A tryptophan on one of the target's helices stands at the centre of this binding site, with an aromatic patch on one side and polar loops on the other. The target is a probable bacterial branched-chain-amino-acid aminotransferase, and the binder is a 63-residue, three-helix miniprotein. All structures and binding outcomes here come from computation, not experiment.

Target sequence: MDSVFNYISENLAIKQKQDLEFPFMDYGFLYGYGLFETIRVENKSPILLQEHINRIRSGAIILDIPLDYSDEEITNTIQELIQKNDSDEGILNIYLTPGNRTEDPAKSIVTQPLFLCALRKWPGYKLNQRLRLDLRQQSFQKIQLDQFKSLSWMKNMLENRLSNDFDDVVLYDEDQVLLETSRSNIIFIKGKTLIVPDSNVILKGTVRDLVIKNANEFGYDCDVREVLVAEMEEFDEMFLTNSLRGIILVESCGFELTLRSQDQTLIIQEKVIEIFKKSKVFI

Starting binder, the first lead: MEEITDDSPLRRFIREMWPELGDNARGAVLLYIADHPGVDLDAVTVQDLLDFYLEVVSEASIH

Modelled complex:
Amino acid sequence: MDSVFNYISENLAIKQKQDLEFPFMDYGFLYGYGLFETIRVENKSPILLQEHINRIRSGAIILDIPLDYSDEEITNTIQELIQKNDSDEGILNIYLTPGNRTEDPAKSIVTQPLFLCALRKWPGYKLNQRLRLDLRQQSFQKIQLDQFKSLSWMKNMLENRLSNDFDDVVLYDEDQVLLETSRSNIIFIKGKTLIVPDSNVILKGTVRDLVIKNANEFGYDCDVREVLVAEMEEFDEMFLTNSLRGIILVESCGFELTLRSQDQTLIIQEKVIEIFKKSKVFI
Amino acid sequence: MEEITDDSPLRRFIREMWPELGDNARGAVLLYIADHPGVDLDAVTVQDLLDFYLEVVSEASIH
């Protein structure tokens, strides 16, 4: 509430946030049946907006949630929302739900879909902060539905809270396969190869995919595959990616604290920042 | 019933809806209370709970 800018968009209609009536029977709130996006706004421009729209639209198809607005309609509304709030920097959140619960979910889950956009104040992340990471087996088994950015928040929040002495937690499964952190994707560097953990139970982030797409231009081969915990000691560098911080430096990961150089990570970070600057959506 | 009620909007929401809430919504209520120790629940609106829930969700996964 206090961090949310005054104007929001409900189903493409811009209104003041106090005029949003609580949808107390909303499937997204009650059961986590819905999707969301978290998007960095910098210089009044949402970073990787089209990629975020593509991801929520792909999830909407799978979850059978109507999203009948065009990409242009969504983009124009977001532009108006940023202008109305006069927000140079912030966090853009998009939420999509089927709406209020029906009396018979077996027949239909959709009543009146909710498409909600809100802006929050930028928290001012420190430029050179390096994260201290836990490394452990997942406490809550991931399933294929976890590849979607759904409103089912509790597993990720509880994984993070179980490692509350750390900034984040690197999770692996029962077969020692590395997955992701509670909030981010993981990428390793070995020589001139980017090694990217892959699985059908992880959320594939927009910045992760940007790095994969541009790996050759950055001077790297890209190896997207299953990665085992035991391989970590063979890698030269590791970093995280997420939509708010971009490329994230790591101070330590679990008990095996091999403080390696992050010189290549910093170069990749600079290249990613240049891509963000050149990819302005709004002028 | 008297038109004057002792219930705040949040207390009424919790009393009336708790049996219907799934783990997602119940978790949001409990986390709100845990993160706001000593909060006067009579001063908390249902919109305050929704705003908190949406913020928590946005921070739970940032990929």
């Amino acid at each position: 509430m206090d961090s949310v800018f005054n104007y929001i968009s409900e189903n493409l209609a811009i209104k003041q946030k106090q005029d949003l009536e609580f949808p107390f029977m909303d499937y997204g709130f009650l059961y986590g049946y819905g999707l969301f996006e978290t998007i960095r706004v910098e210089n009044k421009s949402p970073i990787l907006l089209q990629e975020h729209i593509n991801r929520i639209r792909s999830g909407a198809i799978i979850l059978d949630i109507p999203l009948d607005y065009s990409d242009e309609e969504i983009t124009n509304t977001i532009q108006e929302l940023i202008q109305k709030n006069d927000s140079d920097e912030g966090i853009l959140n998009i939420y999509l739900t089927p709406g209020n619960r029906t009396e018979d979910p077996a027949k239909s889950i959709v009543t009146q879909p909710l498409f909600l956009c809100a802006l929050r104040k930028w928290p001012g992340y420190k430029l050179n902060q390096r994260l201290r990471l836990d490394l452990r087996q997942q406490s809550f088994q991931k399933i294929q539905l976890d590849q979607f950015k759904s409103l089912s928040w509790m597993k990720n929040m509880l994984e993070n809270r179980l490692s509350n002495d750390f900034d984040d937690v690197v999770l692996y499964d029962e077969d020692q396969v590395l997955l992701e952190t509670s909030r981010s994707n993981i990428i390793f560097i070995k020589g001139k190869t980017l090694i990217v953990p892959d699985s059908n139970v992880i959320l594939k982030g927009t910045v992760r995919d940007l790095v994969i797409k541009n790996a050759n231009e950055f001077g790297y081969d890209c190896d997207v595959r299953e990665v085992l915990v035991a391989e970590m000691e063979e890698f030269d560098e590791m970093f995280l990616t997420n939509s708010l911080r971009g490329i994230i430096l790591v101070e330590s990961c679990g008990f095996e604290l091999t403080l390696r150089s992050q010189d290549q990570t910093l170069i990749i970070q600079e290249k990613v920042i240049e891509i963000f600057k050149k990819s302005k959506v709004f002028i | 019933m008297e038109e004057i009620t002792d219930d705040s909007p949040l207390r009424r929401f919790i009393r009336e809806m708790w049996p219907e809430l799934g783990d997602n919504a119940r978790g949001a209520v409990l986390l709100y209370i845990a993160d706001h120790p000593g909060v006067d629940l009579d001063a908390v609106t249902v919109q305050d709970l929704l705003d908190f829930y949406l913020e928590v969700v946005s921070e739970a996964s940032i990929h």

Binder helices 2 and 3 both contact that tryptophan, Trp153, while the binder's C-terminal tail lies along target Arg183.

Lysine in place of Gly22, with threonine in place of Ser58, is expected to lower affinity. Gly22 lies in a loop grazing target Leu30 and Tyr31, and Ser58 hydrogen-bonds to target Thr38 and Arg120. The variant has no reliable modelled pose, so neither mutation can be singled out.

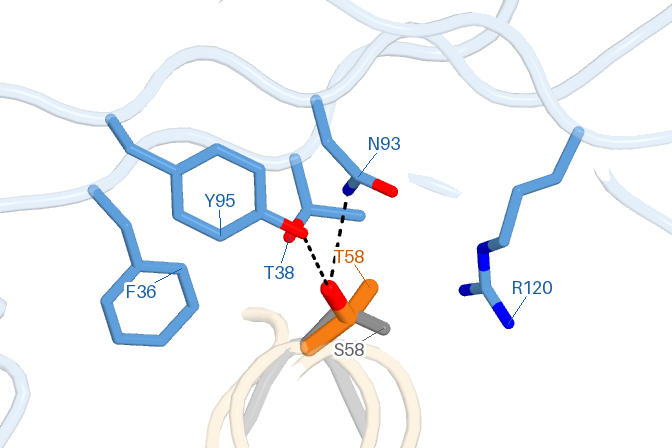
Threonine in place of Ser58 near target Thr38 and Arg120, with the old side chain gray, the new one orange and target residues blue. These views use one predicted model apiece and draw its polar contacts as dashes; a bond that most other predictions lack is treated as absent in the text.

With isoleucine in place of Val56, predicted recognition about equals that of the current lead. Both side chains rest on target Trp153, so the extra carbon seems to add little. Binder Ser58 and Glu59 lose their bonds to target Arg120 without evident net cost.

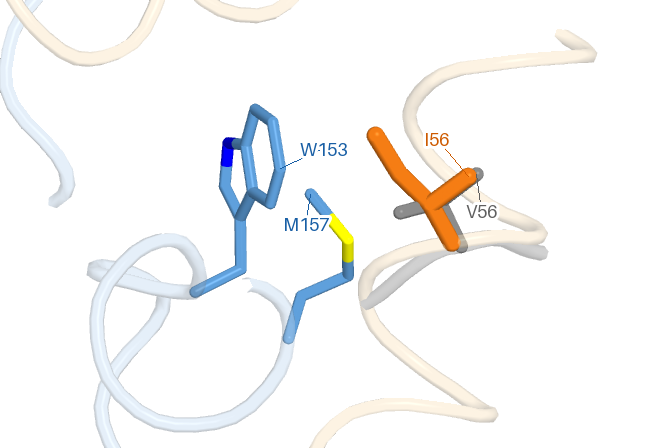
Isoleucine in place of Val56, beside target Trp153 and Met157.

Lysine in place of Leu49, with tyrosine in place of Ser61, is computed to destabilize binding strongly. Leu49 lies at the edge of target Phe29, and Ser61 hydrogen-bonds to target Lys149. No dependable pose emerges; a charge near the aromatic patch or a ring crowding the tail could be responsible.

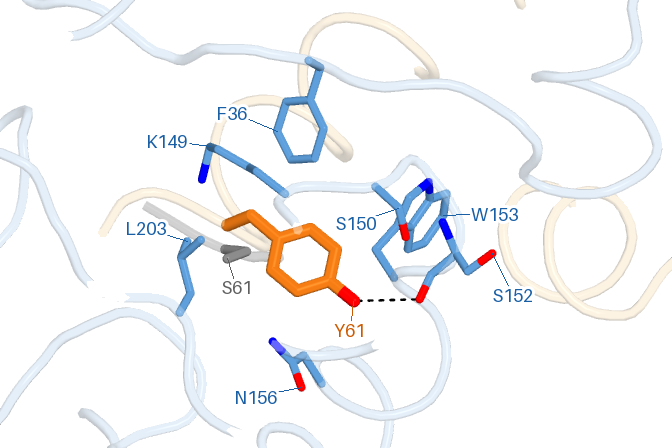
Tyrosine in place of Ser61, near target Lys149, Trp153 and Asn156.

Predicted affinity turns out higher with asparagine in place of Gln47 and glutamine in place of Glu55, and this variant becomes the lead. Position 47 gives up a faint contact with target Leu20, and position 55 still only skims target Ser3 and Arg120, which does not explain the gain. Elsewhere, binder Ile4 now meets target Phe24, and binder Glu20 and Ala25 gain backbone hydrogen bonds to target Arg101 and Phe29, respectively.

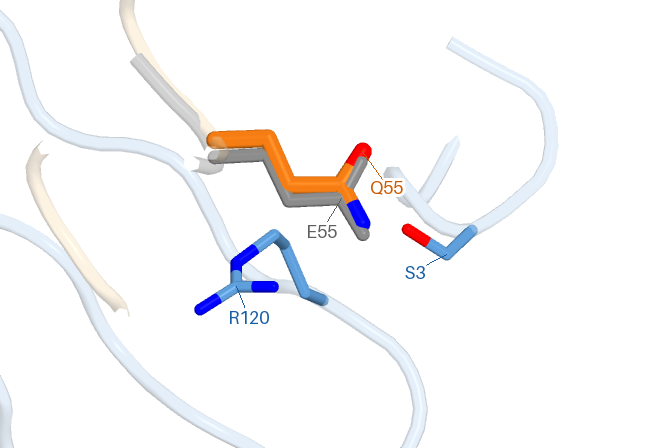
Glutamine in place of Glu55, near target Ser3 and Arg120.

Phenylalanine in place of Asn24, with serine in place of Tyr53, is expected to reduce affinity sharply. Asn24 hydrogen-bonds to target Trp153 and the backbone of Gly28 and Phe29, whereas phenylalanine can only pack there. Serine keeps contact with Phe29 but loses the tyrosine's packing on Trp153 and its bonds to the Gly28 and Leu151 backbone. Either loss could matter.

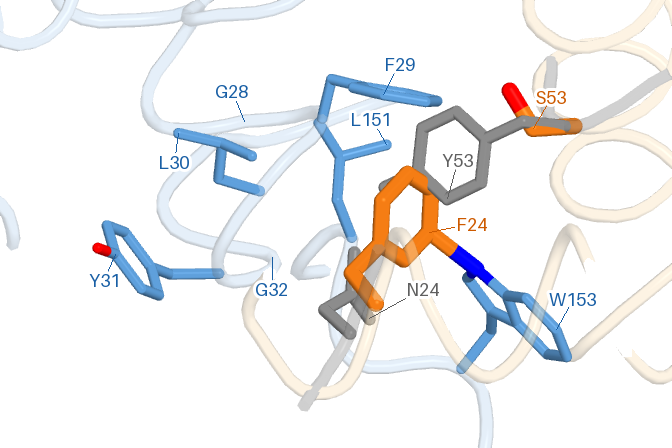
Phenylalanine in place of Asn24 and serine in place of Tyr53, among target Gly28, Phe29 and Trp153.

With phenylalanine in place of both Gly22 and Val57, modelled recognition is far poorer, and no pose is trustworthy. Val57 fits against target Phe36, Leu151 and Trp153, where a ring may be too large. Alternatively, the binder loop may need glycine's flexibility.

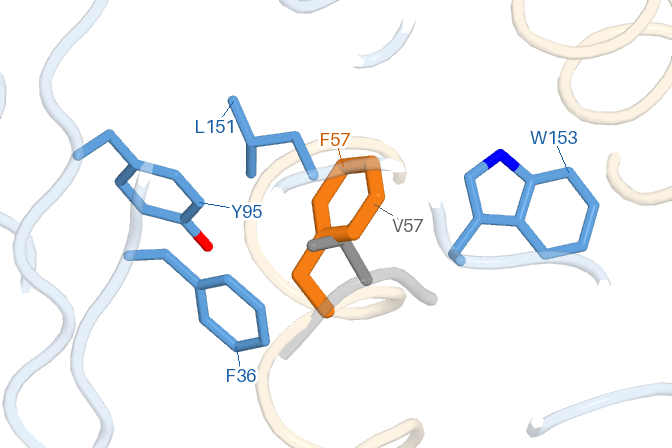
Phenylalanine in place of Val57, among target Phe36, Tyr95, Leu151 and Trp153.

Lysine in place of Glu20, with isoleucine in place of Leu21, is strongly destabilizing in the prediction. Isoleucine makes fuller contact with target Leu30, but lysine loses the salt bridge and backbone hydrogen bond to target Arg101. Setting like charges together plausibly outweighs the added packing.

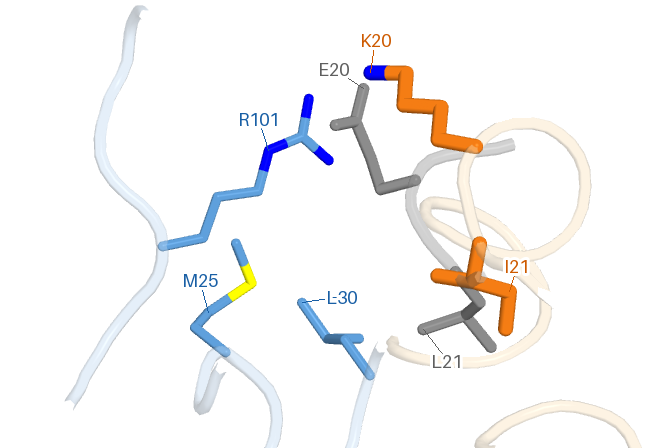
Lysine in place of Glu20 and isoleucine in place of Leu21, near target Leu30 and Arg101.

Computed affinity is much lower with histidine in place of Met17 and glycine in place of Asn24. In the current lead, Met17 only brushes target Phe24 and Met25, while Asn24 supplies side-chain hydrogen bonds that glycine cannot make. This points toward position 24, although the variant gives no credible pose to inspect.

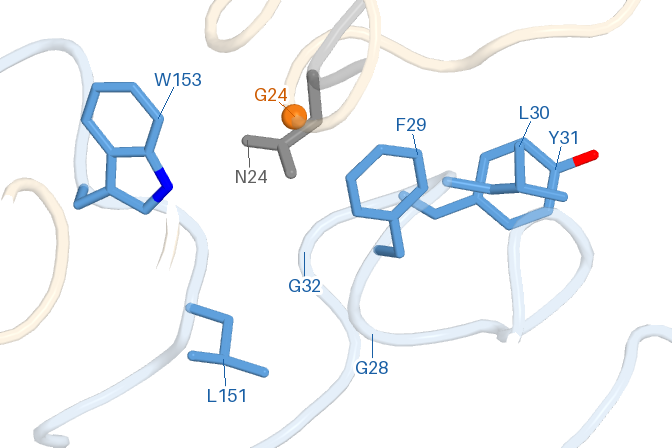
Glycine in place of Asn24, beside target Gly28, Phe29 and Trp153.

Asparagine in place of Asp6 is expected to raise affinity, and it joins the lead. The aspartate, in the N-terminal loop, makes only glancing contacts around target Glu21 and Phe22. The amide hydrogen-bonds to the Phe22 backbone, and removing a negative charge near Glu21 may also help.

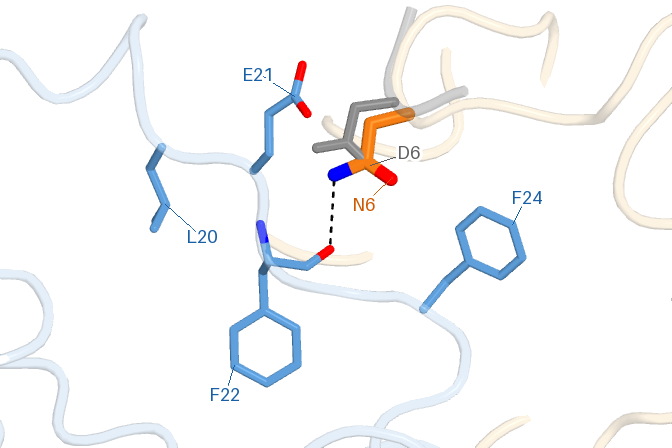
Asparagine in place of Asp6, beside target Glu21 and Phe22.

With isoleucine in place of Phe13 and tyrosine in place of Asp35, predicted recognition is poorer than in the current lead. Isoleucine still contacts target Phe24, but tyrosine forfeits the salt bridge to target Arg161 and finds no lasting partner. The lost charge pair is a likely cause, though the smaller side chain at position 13 may contribute.

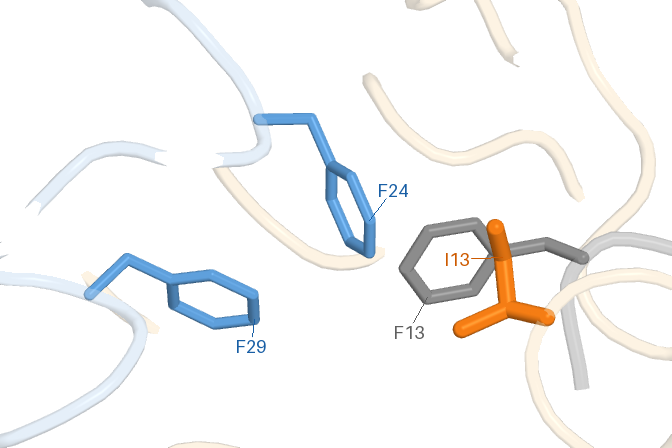
Isoleucine in place of Phe13, near target Phe24 and Phe29.

Tryptophan in place of Tyr53, with glutamine in place of His63, is computed to stabilize binding, and both are carried forward. Tryptophan gives up the tyrosine's hydrogen bonds but spans target Phe22, Gly28, Phe29, Leu151 and Trp153, a surface suited to a broad ring. Glutamine keeps the hydrogen bond to target Glu180 and the backbone bonds to Arg55 and Arg183. Wider packing may explain the gain, but neither mutation is tested alone.

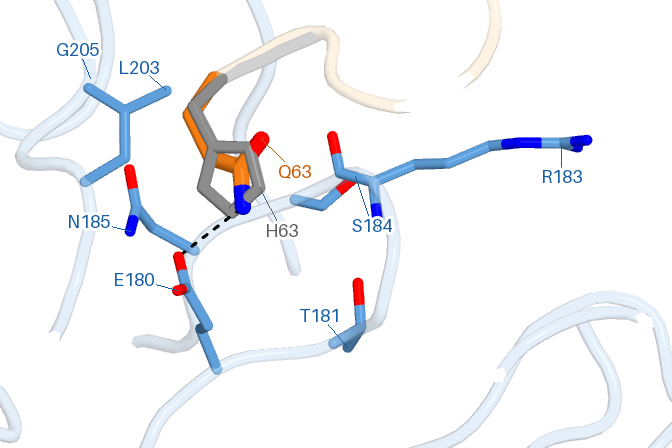
Glutamine in place of His63, among target Glu180, Arg183 and Asn185.

Predicted affinity falls steeply with lysine in place of Glu20 and tyrosine in place of Leu54. Lysine again loses the salt bridge to target Arg101, although the backbone bond survives. Tyrosine retains the leucine's contacts with target Phe22 and Tyr95 and also reaches Leu116. The recurring charge reversal is the likelier culprit, though crowding by tyrosine is possible.

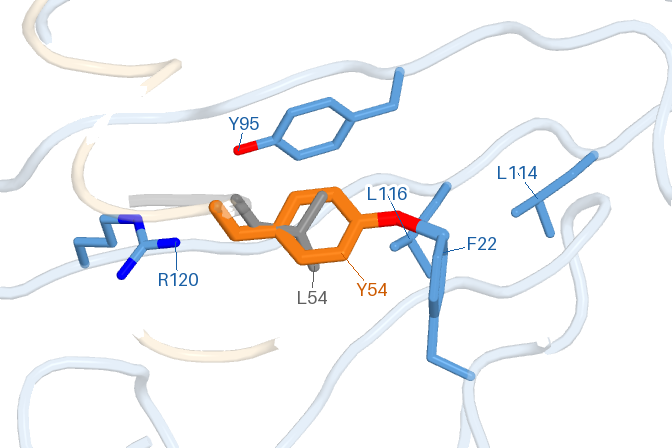
Tyrosine in place of Leu54, near target Phe22, Tyr95 and Leu116.

Serine in place of Ala60, with isoleucine in place of Ser61, is expected to leave affinity about intact. Position 60 loosens its contact with target Trp153. Isoleucine loses the side-chain bond to target Lys149 but keeps the backbone bond and leans on Asn156, so the changes may offset each other.

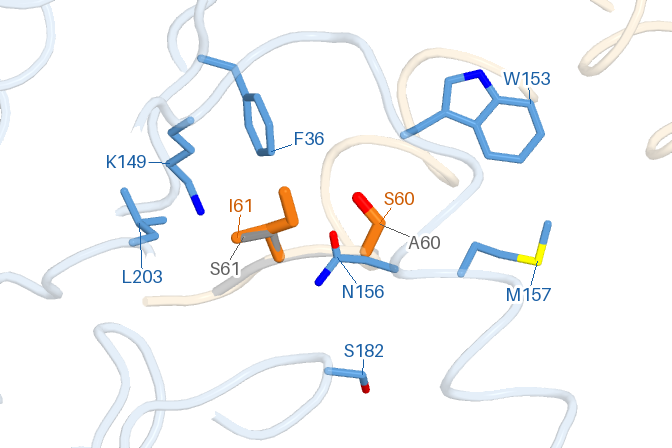
Serine in place of Ala60 and isoleucine in place of Ser61, near target Lys149, Trp153 and Asn156.

With asparagine in place of Ser61 and aspartate in place of Ile62, modelled recognition roughly matches the current lead. Asparagine keeps only the backbone bond to target Lys149, and aspartate preserves the backbone pairing with target Arg183 and Ser243. This stretch appears to rely mostly on its main chain.

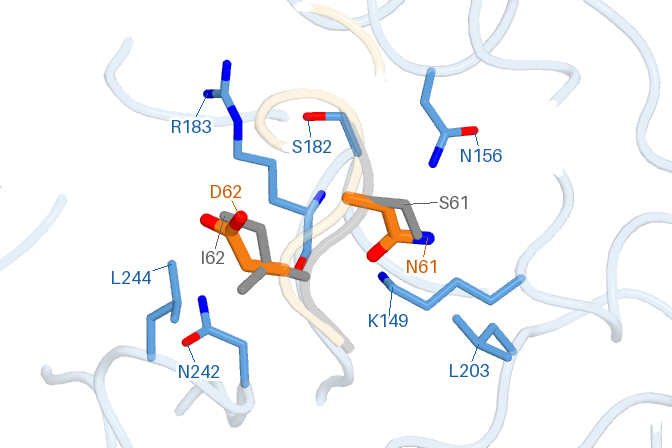
Asparagine in place of Ser61 and aspartate in place of Ile62, near target Lys149, Arg183 and Leu244.

Aspartate in place of Ile62, on its own, is about neutral for predicted binding. It retains the backbone pairing and adds a salt bridge to target Arg183. The cost of stripping water from the carboxylate may cancel that benefit.

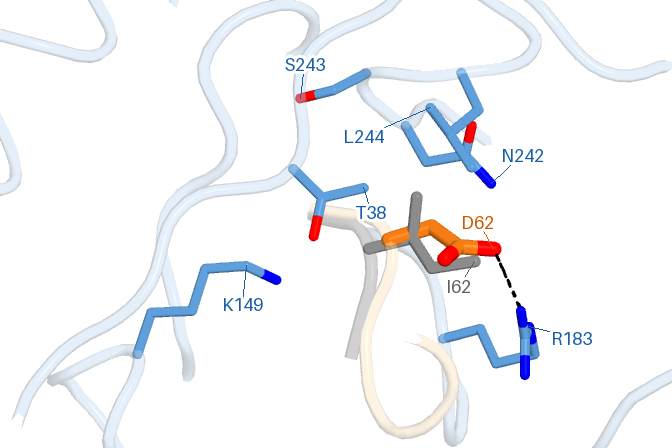
Aspartate in place of Ile62, beside target Arg183, Ser243 and Leu244.

Computed affinity turns out far lower with glutamate in place of Ala34. The alanine, on helix 2, has no persistent target contact, whereas glutamate forms a salt bridge with target Arg161. However, binder Ile4 loses its packing on target Phe24, and binder Asn6 and Glu20 lose hydrogen bonds to target Phe22 and Arg101. The new pairing may shift the binder at the expense of these distant contacts.

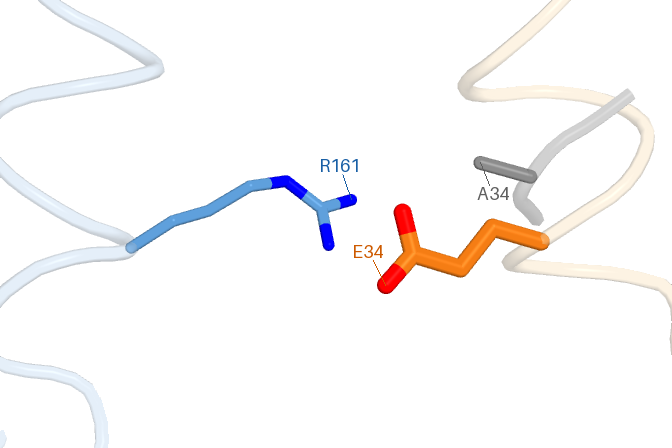
Glutamate in place of Ala34, beside target Arg161.

The best design overall carries Asn6, Asn47, Trp53, Gln55 and Gln63. It is predicted to bind far better than the start, with a confidently modelled interface.

Final sequence: MEEITNDSPLRRFIREMWPELGDNARGAVLLYIADHPGVDLDAVTVNDLLDFWLQVVSEASIQ

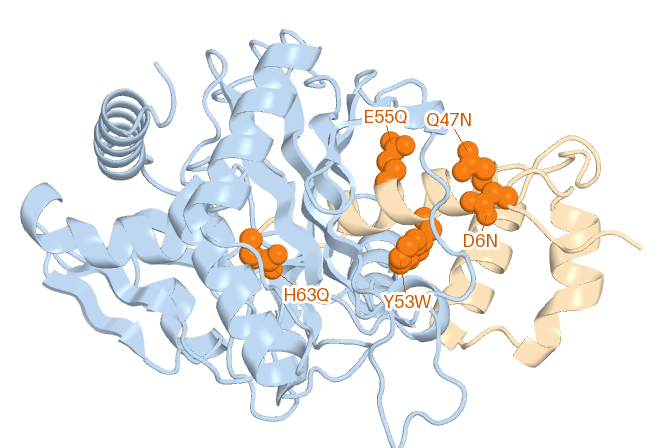
The final complex, with the target pale blue, the binder pale orange and side chains that differ from the start as orange spheres.

The predictions favor a nonpolar core against target Phe22, Phe29, Leu151 and Trp153, with a large aromatic at binder position 53 and aliphatic side chains at 54, 56 and 57. Around it, they favor asparagines at 6 and 24 to hydrogen-bond with the target backbone, and acids at 20 and 35 facing target Arg101 and Arg161. The tail needs its backbone bonds to target Lys149, Arg183 and Ser243, tolerates several side chains at 61 and 62, and accommodates glutamine at 63 against target Glu180.

The models disfavor glutamate at binder position 34, despite its salt bridge. On the less certain evidence of paired mutations, they also argue against replacing Gly22, Asn24 or Asp35, placing lysine at 20 or 49, shrinking position 53, or putting aromatic rings at 54, 57 or 61.